The target is a DUF1413 domain-containing protein, or one domain of it: MADVNVLLTQALEEVRKINKDEIFLIKDLFKGYEWNRIPHKDRLLLGVLFIKYINDNDCVIKPIEKNTSKQQRYKKTSNNSARGIIKSNLMK

The starting binder is a nanobody (VHH) of 125 residues: QVQLQESGGGLVQPGGSLRLSCAASGFTRGILEMGWFRQAPGKEREFVAASFVSIGRTNYADSVKGRFTISTDNAKNTVYLQMNSLNSGDTAVYYCAASLPGNLGRRPEERFDYWGQGTQVTVSS

Co-folded model of the target and the binder:
Amino acid sequence: MADVNVLLTQALEEVRKINKDEIFLIKDLFKGYEWNRIPHKDRLLLGVLFIKYINDNDCVIKPIEKNTSKQQRYKKTSNNSARGIIKSNLMK
Amino acid sequence: QVQLQESGGGLVQPGGSLRLSCAASGFTRGILEMGWFRQAPGKEREFVAASFVSIGRTNYADSVKGRFTISTDNAKNTVYLQMNSLNSGDTAVYYCAASLPGNLGRRPEERFDYWGQGTQVTVSS
Repeated sequence: MADVNVLLTQALEEVRKINKDEIFLIKDLFKGYEWNRIPHKDRLLLGVLFIKYINDNDCVIKPIEKNTSKQQRYKKTSNNSARGIIKSNLMK
Repeated sequence: QVQLQESGGGLVQPGGSLRLSCAASGFTRGILEMGWFRQAPGKEREFVAASFVSIGRTNYADSVKGRFTISTDNAKNTVYLQMNSLNSGDTAVYYCAASLPGNLGRRPEERFDYWGQGTQVTVSS
């Protein structure tokens, strides 16, 4: 059984590579063969944890309307965190 | 008030070792990732190593793989950088950095919200 918290961290790391305005599914954050190895119950839990994480932490990721196959879509709204630009300037 | 405090820098002979420490305080929302960057005179700041504090997932620059080890002590909110087999190319100011949970920035320097003041490491030949 995969540790879903490890999967969540892997997903967050990969989201950092997504460009502003790109739309993605959680499965897009994994190689196809990696995704296929994840048990279905763990994919469901990962989806719940991912949306909770981005809602709880003021991320630059927004859930958007599901696709026609009922898969939850996400959009990256900035290449930077909302607060990262301000903090970087203060530390210079 | 949020602070990162580095320690452990100094002068060391080639082939020697140093261990850097960085203590974090004032992070009420937690820390996603802590890491180390370095900047040599006349060069841009470069990534060295980072760790996700909750699960210990680590990343290293190719130039330090096998020689440097990052670790964390979550009870003390402290990150360490064990530097072995040091050479003159490792001479730099080393900066500690920390990211908040919501920071999903694309470039390494944009992934970190807070920075320390730096500690000098000098490898003399």

The site spans two helical stretches of the target, one carrying Thr9, Leu12, Glu13 and Arg16, the other Tyr53 and Asn57, along with Lys76 on a strand and loops that include Asn79 to Lys87. Of the nanobody's three binding loops, CDR1 pairs Glu33 with target Arg16, CDR2 covers target Thr9 and Glu13, and CDR3 sets Leu104 against target Leu12, Arg16 and Cys59.

Numbering runs sequentially along each chain and follows no antibody scheme. Every substitution is in the binder, and target residues are marked as such. All structures and effects on binding are computed, based on how a prediction of the complex scores, and none is measured.

Q: What happens when CDR3 takes Pro101Lys and Gly102Ile?

A: The candidate scores below the starting design. Pro101 rests against target Asn57 and hydrogen-bonds through its backbone to target Tyr53, while Gly102 makes only light contact. With both replaced, the binder cannot be placed reliably. Proline and glycine have unusual backbone preferences, so either loss may reshape the loop.

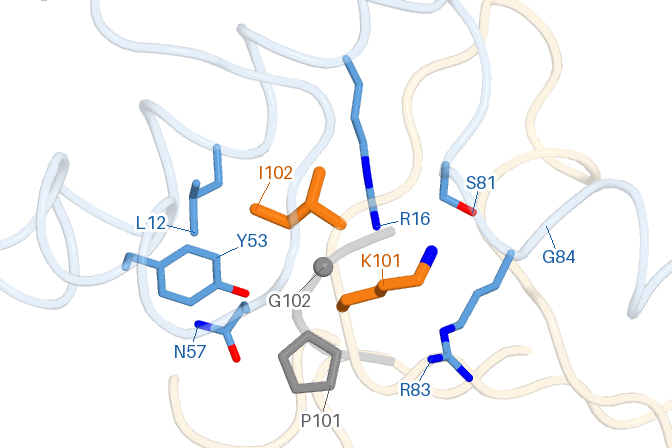
Pro101Lys and Gly102Ile on the earlier pose near target Tyr53 and Asn57, with old side chains gray, new ones orange and target residues blue. Throughout, dashed lines are the polar contacts of just the one model drawn; the description keeps to bonds found in a majority of the models.

Q: How does Asn103Phe, also in CDR3, fare?

A: Predicted binding is reduced. Asn103 lies against target Ser81 and makes a backbone hydrogen bond to target Arg16. Phenylalanine yields no dependable arrangement, perhaps because a large nonpolar ring suits this polar spot poorly.

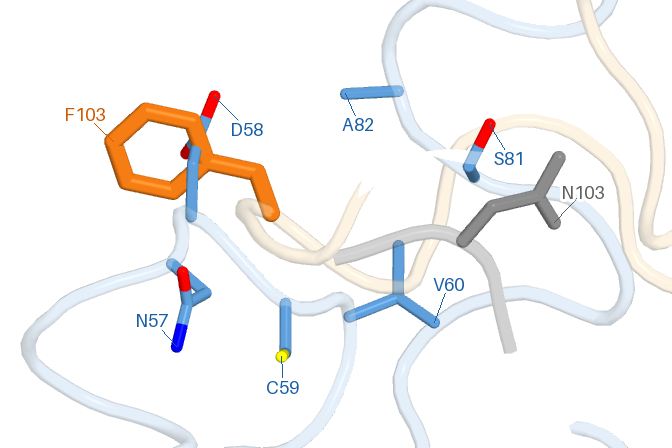
Asn103Phe on the earlier pose, near target Asn57, Cys59 and Ser81.

Q: What about Arg29Lys in CDR1 with Gly105Ser in CDR3?

A: The modelled interaction gets much stronger, and this becomes the working design. Position 29 stays positive and only grazes target Asp56. Where Gly105 brushes target Arg16 and Asn79, serine adds a hydroxyl that hydrogen-bonds to the backbone of target Ser81. That bond is a plausible reason, although the two substitutions are not tested separately.

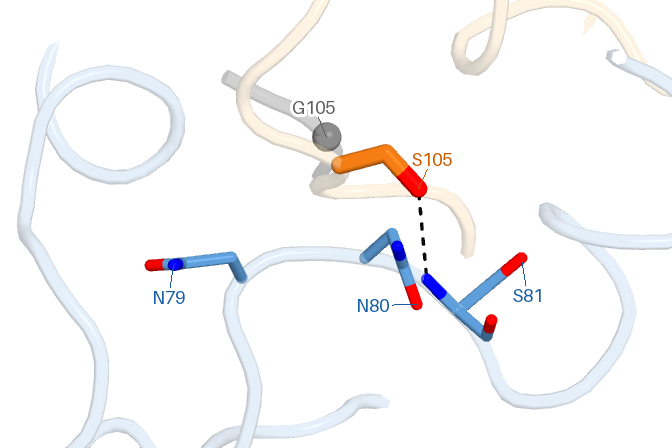
Gly105Ser beside target Asn79, Asn80 and Ser81.

Q: Suppose CDR3 receives Leu104Met and Asp113Glu. What follows?

A: The result is far inferior by the score. Leu104 nestles among target Leu12, Val15, Arg16 and Cys59, and the backbones of Leu104 and Asp113 bond to target Lys76 and Lys87, respectively. No trustworthy complex emerges afterward. Hydrophobicity and charge are preserved, so side-chain shape or length may matter.

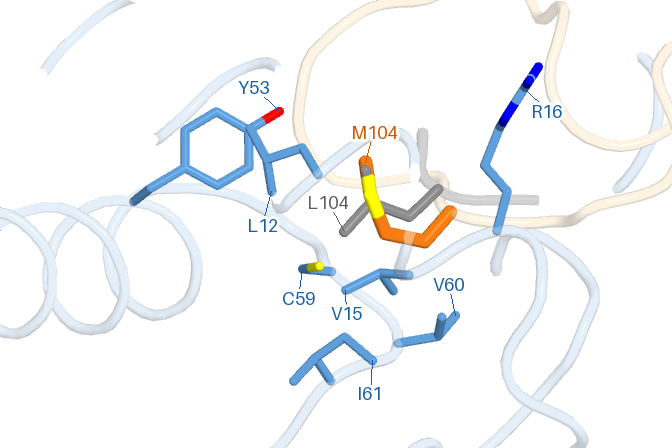
Leu104Met among target Leu12, Val15, Arg16 and Cys59.

Q: And Asp113Ser by itself?

A: The modelled interface deteriorates sharply. The backbone bond to target Lys87 disappears, and serine merely skims target Arg83, Gly84 and Ile86. Further away, Asn103 loses its bond to target Arg16, and Leu104 its packing against target Val15 and Arg16. This suggests that aspartate helps position CDR3 as a whole.

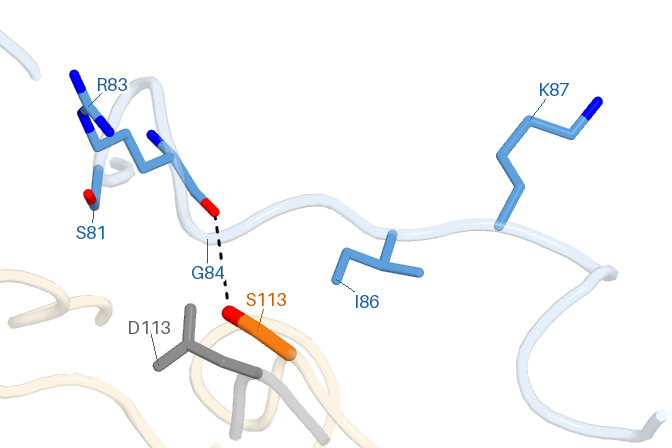
Asp113Ser near target Arg83, Gly84, Ile86 and Lys87.

Q: What comes of Leu32Val in CDR1 plus Arg111Met in CDR3?

A: Predicted binding is greatly reduced, and the binder's placement becomes uncertain. Leu32 has little direct contact, while Arg111 lies against target Arg16 despite their shared positive charge. Methionine removes that repulsion, but any benefit seems outweighed by losing arginine's other interactions or leucine's bulk.

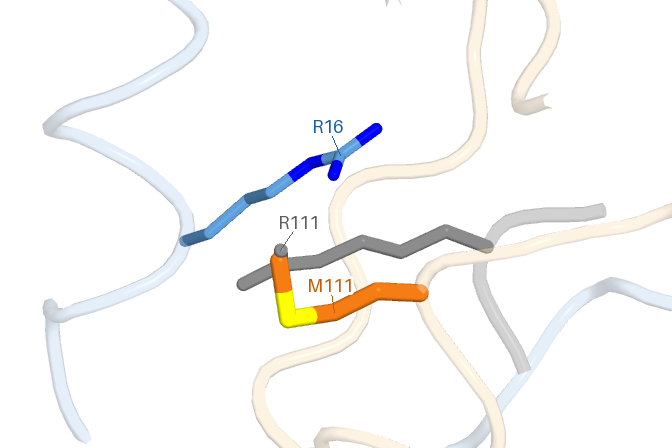
Arg111Met next to target Arg16.

Q: How does Phe52Tyr in CDR2 compare?

A: It scores above the working design and is carried forward. The ring still lies on target Thr9 and Glu13, and the added hydroxyl hydrogen-bonds to target Arg16. The gain probably comes from adding a polar contact while keeping the packing.

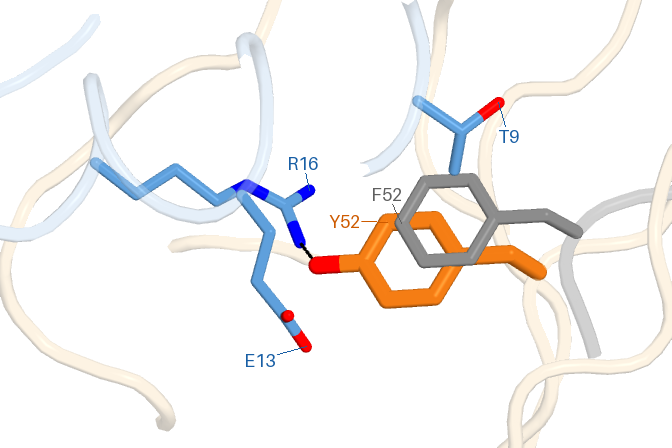
Phe52Tyr with target Thr9, Glu13 and Arg16.

Q: What do Glu33Pro in CDR1 and Ser99Ala in CDR3 do together?

A: The modelled interaction gets much weaker. Glu33 forms a salt bridge with target Arg16, which Ser99 lightly touches. The candidate has no convincing bound position. Losing the charge pair is a likely cause, though proline may also distort the backbone and alanine removes a hydroxyl.

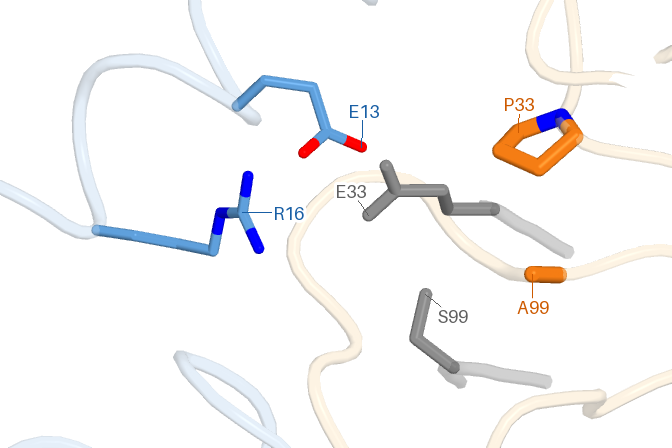
Glu33Pro and Ser99Ala near target Glu13 and Arg16.

Q: What if the only substitution is Ser99Leu?

A: It scores far below the working design, with no reliable docking. Serine's contact with target Arg16 is slight, but slight contact need not mean spare room: leucine may crowd the arginine or the binder's own loops.

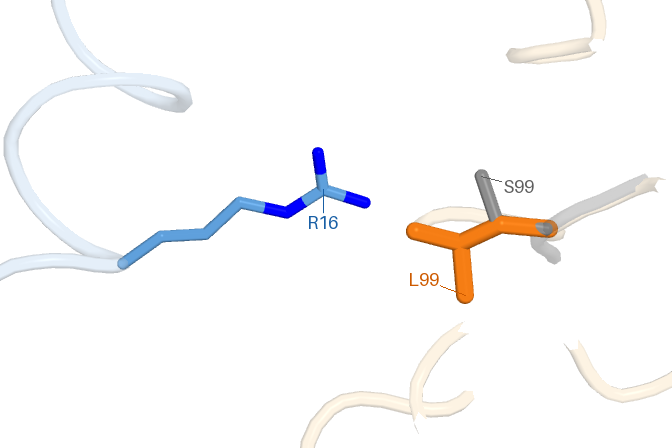
Ser99Leu on the earlier pose, beside target Arg16.

Q: Where do Pro101Asn and Ser105Leu take CDR3?

A: Predicted binding falls steeply. Pro101 rests on target Tyr53 and Asn57, while Ser105 meets target Asn80 and bonds to target Ser81. The new contacts cannot be read with confidence. Asparagine lacks proline's rigid ring and leucine lacks serine's hydroxyl, so either could be responsible.

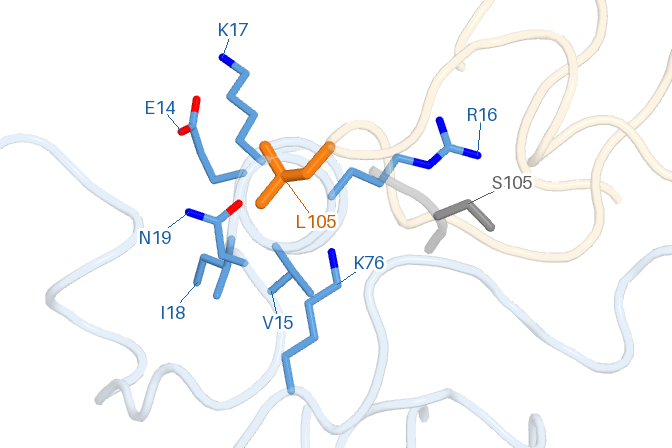
Ser105Leu on the earlier pose, near target Arg16, Lys17, Asn19 and Lys76.

Q: How about Arg106Lys with Glu110Pro, further along CDR3?

A: The modelled interface deteriorates badly, leaving no credible complex. Arg106 hydrogen-bonds to target Lys17, Asn19 and Asn79, whereas Glu110 just reaches target Asn80. Lysine keeps the charge but offers fewer hydrogen-bond donors, and proline may bend the loop unfavorably.

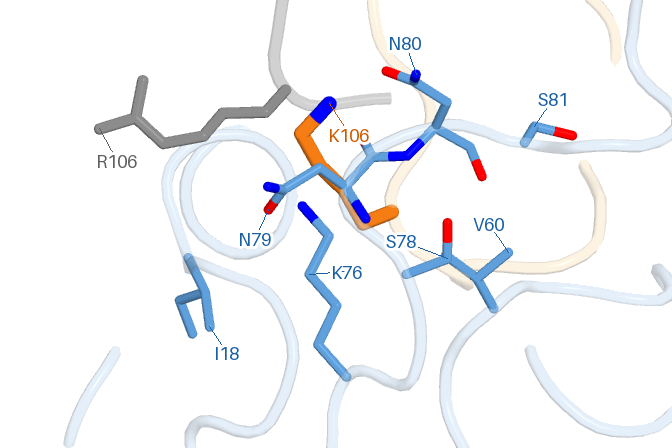
Arg106Lys on the earlier pose, near target Lys76, Asn79 and Asn80.

Q: What is the effect of Ser105Gly and Asp113Ala?

A: This pair is far inferior by the score, and its binding geometry is unresolved. Glycine gives up the hydroxyl that bonds to target Ser81. Asp113 hardly meets target Lys87 at this stage, but alanine may remove its apparent support for CDR3.

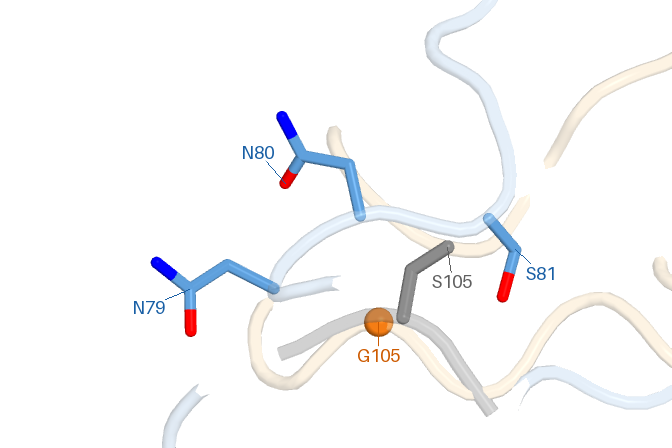
Ser105Gly beside target Asn79, Asn80 and Ser81.

Q: What happens with Gly102His and Tyr114Ala, both in CDR3?

A: Predicted binding is improved, and both join the working design. Where glycine makes only glancing contact, histidine packs against target Asn57 and Arg83 and hydrogen-bonds to target Ser81 and Arg83. Tyr114 has no steady partner, and alanine only brushes target Ile86.

Elsewhere, Lys29 gains a bond to the backbone of target Asp56, and the backbones of Leu104 and Ser105 gain bonds to target Ser81, although Asn103 stops packing there. Histidine's polar ring plausibly suits this loop, but removing the tyrosine may contribute too.

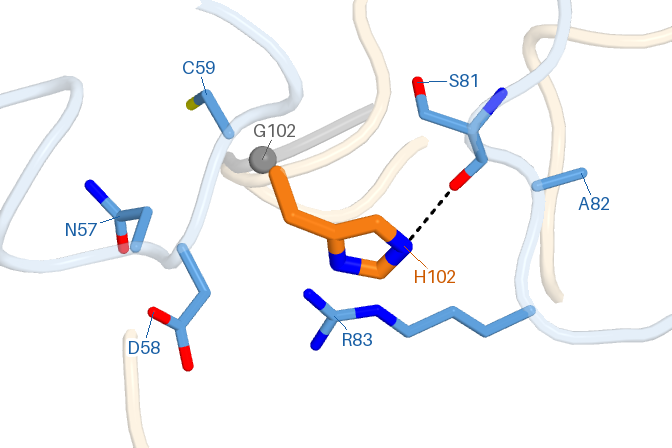
Gly102His among target Asn57, Ser81 and Arg83.

Q: What does Leu32Ile do in CDR1?

A: It scores far below the working design. Leu32 only grazes target Leu12, Arg16 and Tyr53, yet isoleucine leaves the binder without a dependable position. The contacts do not explain this. Like valine, isoleucine branches close to the backbone, which might disturb the binder's own packing.

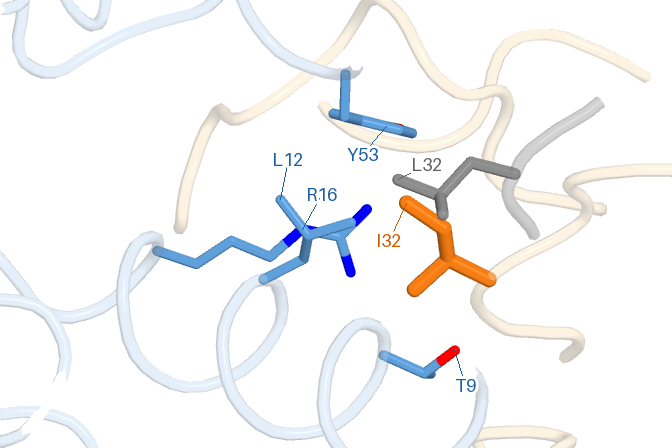
Leu32Ile near target Thr9, Leu12, Arg16 and Tyr53.

Q: How do Ser105Asn and Arg106Ala fare as a pair?

A: The modelled interaction weakens greatly, and no clear arrangement remains. Ser105 bonds to target Ser81 and Ala82, and Arg106 to target Lys17, Asn19 and Asn79. Asparagine may be too long to copy serine's bonds, and alanine cannot supply those of arginine's side chain.

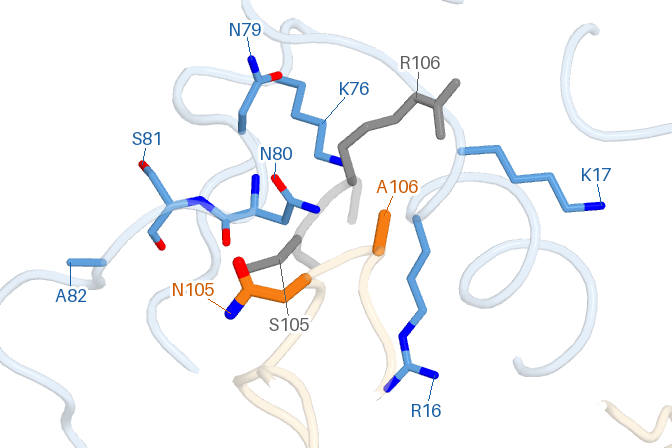
Ser105Asn and Arg106Ala near target Lys17, Asn79, Ser81 and Ala82.

Q: And Asn59Thr in CDR2 with Ser99Thr in CDR3?

A: Predicted binding is much reduced. Binder position 59 loses a faint contact with target Glu13. Ser99 by now hydrogen-bonds to target Arg16, which threonine scarcely reaches. Leu104 also loses its packing with target Val15 and Arg16 and its bond to target Lys76. The extra methyl at 99 may displace CDR3, though its effect is not isolated.

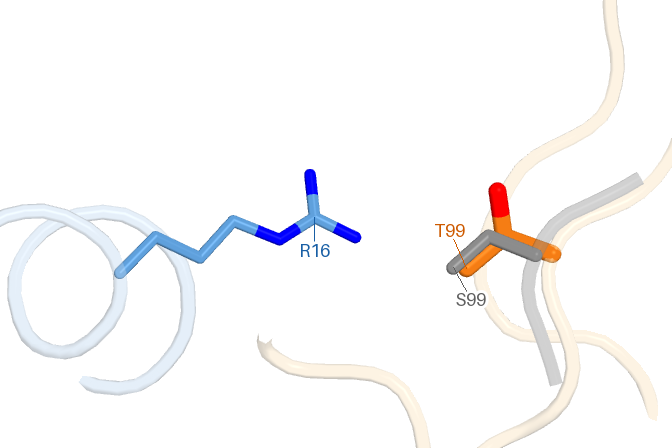
Ser99Thr next to target Arg16.

Q: What follows from Pro101Asp and Leu104Phe?

A: The candidate is far inferior by the score and cannot be placed with confidence. Aspartate removes the ring lying on target Tyr53 and Asn57. Phenylalanine may be too bulky for leucine's niche among target Leu12, Val15, Arg16 and Cys59.

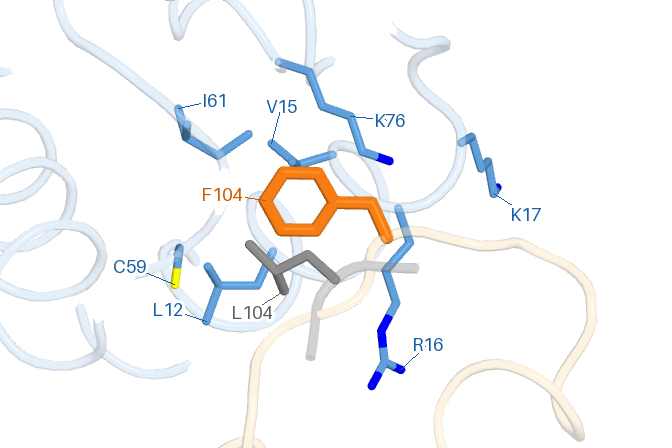
Leu104Phe on the earlier pose, among target Leu12, Val15, Arg16 and Cys59.

Q: What about Glu33Met with Asp113Pro?

A: The modelled interface deteriorates severely, and the new geometry is uncertain. Methionine cannot form Glu33's salt bridge with target Arg16, and proline cannot make the bond that Asp113 now directs to the backbone of target Arg83. Either loss could account for the drop.

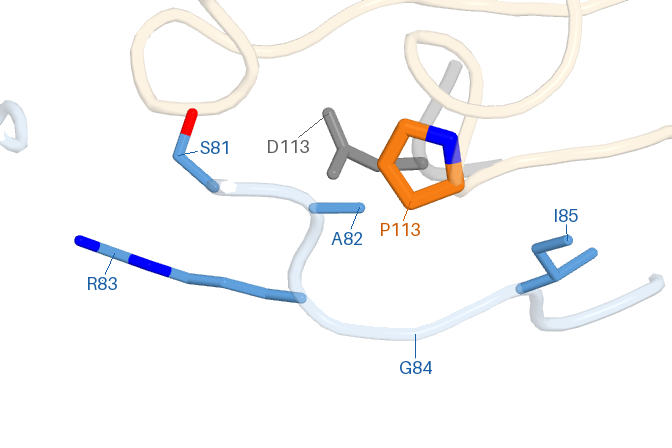
Asp113Pro on the earlier pose, near target Ala82, Arg83 and Gly84.

Q: How do Ser99Asn and Arg111Leu compare with the working design?

A: They score far below it, without a settled binding position. Both original residues meet target Arg16, Ser99 by a hydrogen bond and Arg111 by packing, so the pair may disrupt the fit around it. Removing the like charge again brings no net benefit, though again another substitution comes with it.

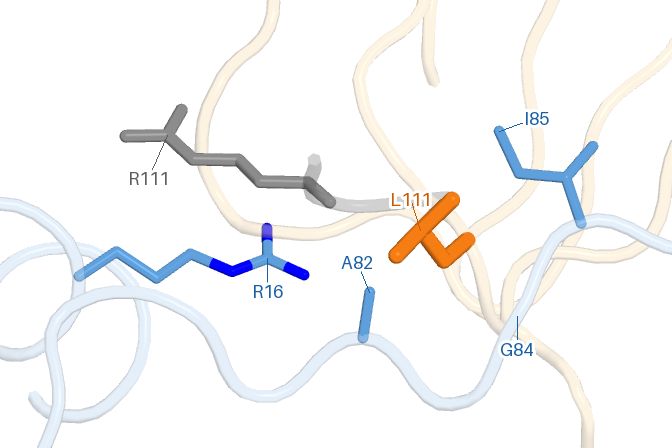
Arg111Leu on the earlier pose, near target Arg16, Ala82 and Ile85.

The best design overall carries Arg29Lys, Phe52Tyr, Gly102His, Gly105Ser and Tyr114Ala. It scores far above the start, and its interface is predicted with confidence.

Its sequence is: QVQLQESGGGLVQPGGSLRLSCAASGFTKGILEMGWFRQAPGKEREFVAASYVSIGRTNYADSVKGRFTISTDNAKNTVYLQMNSLNSGDTAVYYCAASLPHNLSRRPEERFDAWGQGTQVTVSS

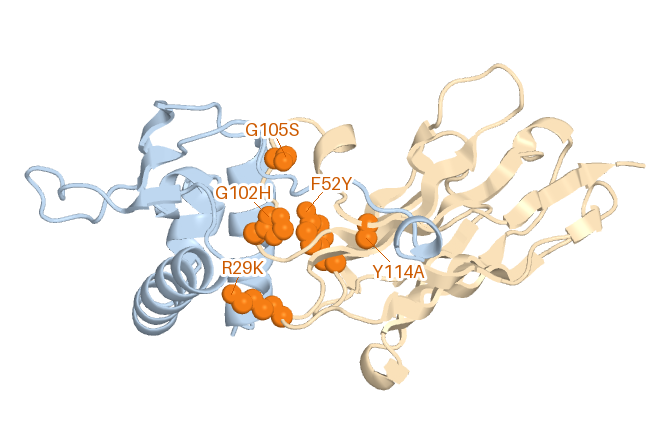
The final complex, with the target pale blue, the binder pale orange and side chains that differ from the start as orange spheres.

The predictions favor a binder that surrounds target Arg16 with an acid at 33, a tyrosine hydroxyl at 52 and a small serine at 99, with Arg111 alongside. On the same helix, binder Ile55 covers target Val6 and Thr9, and binder Arg57 pairs with target Glu13.

In CDR3, they favor proline at 101 against target Tyr53 and Asn57, and leucine at 104 in the hydrophobic niche by target Leu12, Val15 and Cys59. The target loop from Asn79 to Arg83 is best met by hydrogen-bonding partners: His102, Ser105, Glu110, Asp113 and Arg106, which also reaches target Lys17 and Asn19.

They disfavor phenylalanine at 103, extra bulk at 99, branching near the backbone at 32, and loss of Glu33 or Asp113, although much of this evidence comes from paired substitutions. Chemical similarity alone is a poor guide here. The candidates with improved predicted binding all keep the central packing and add hydrogen bonds around it.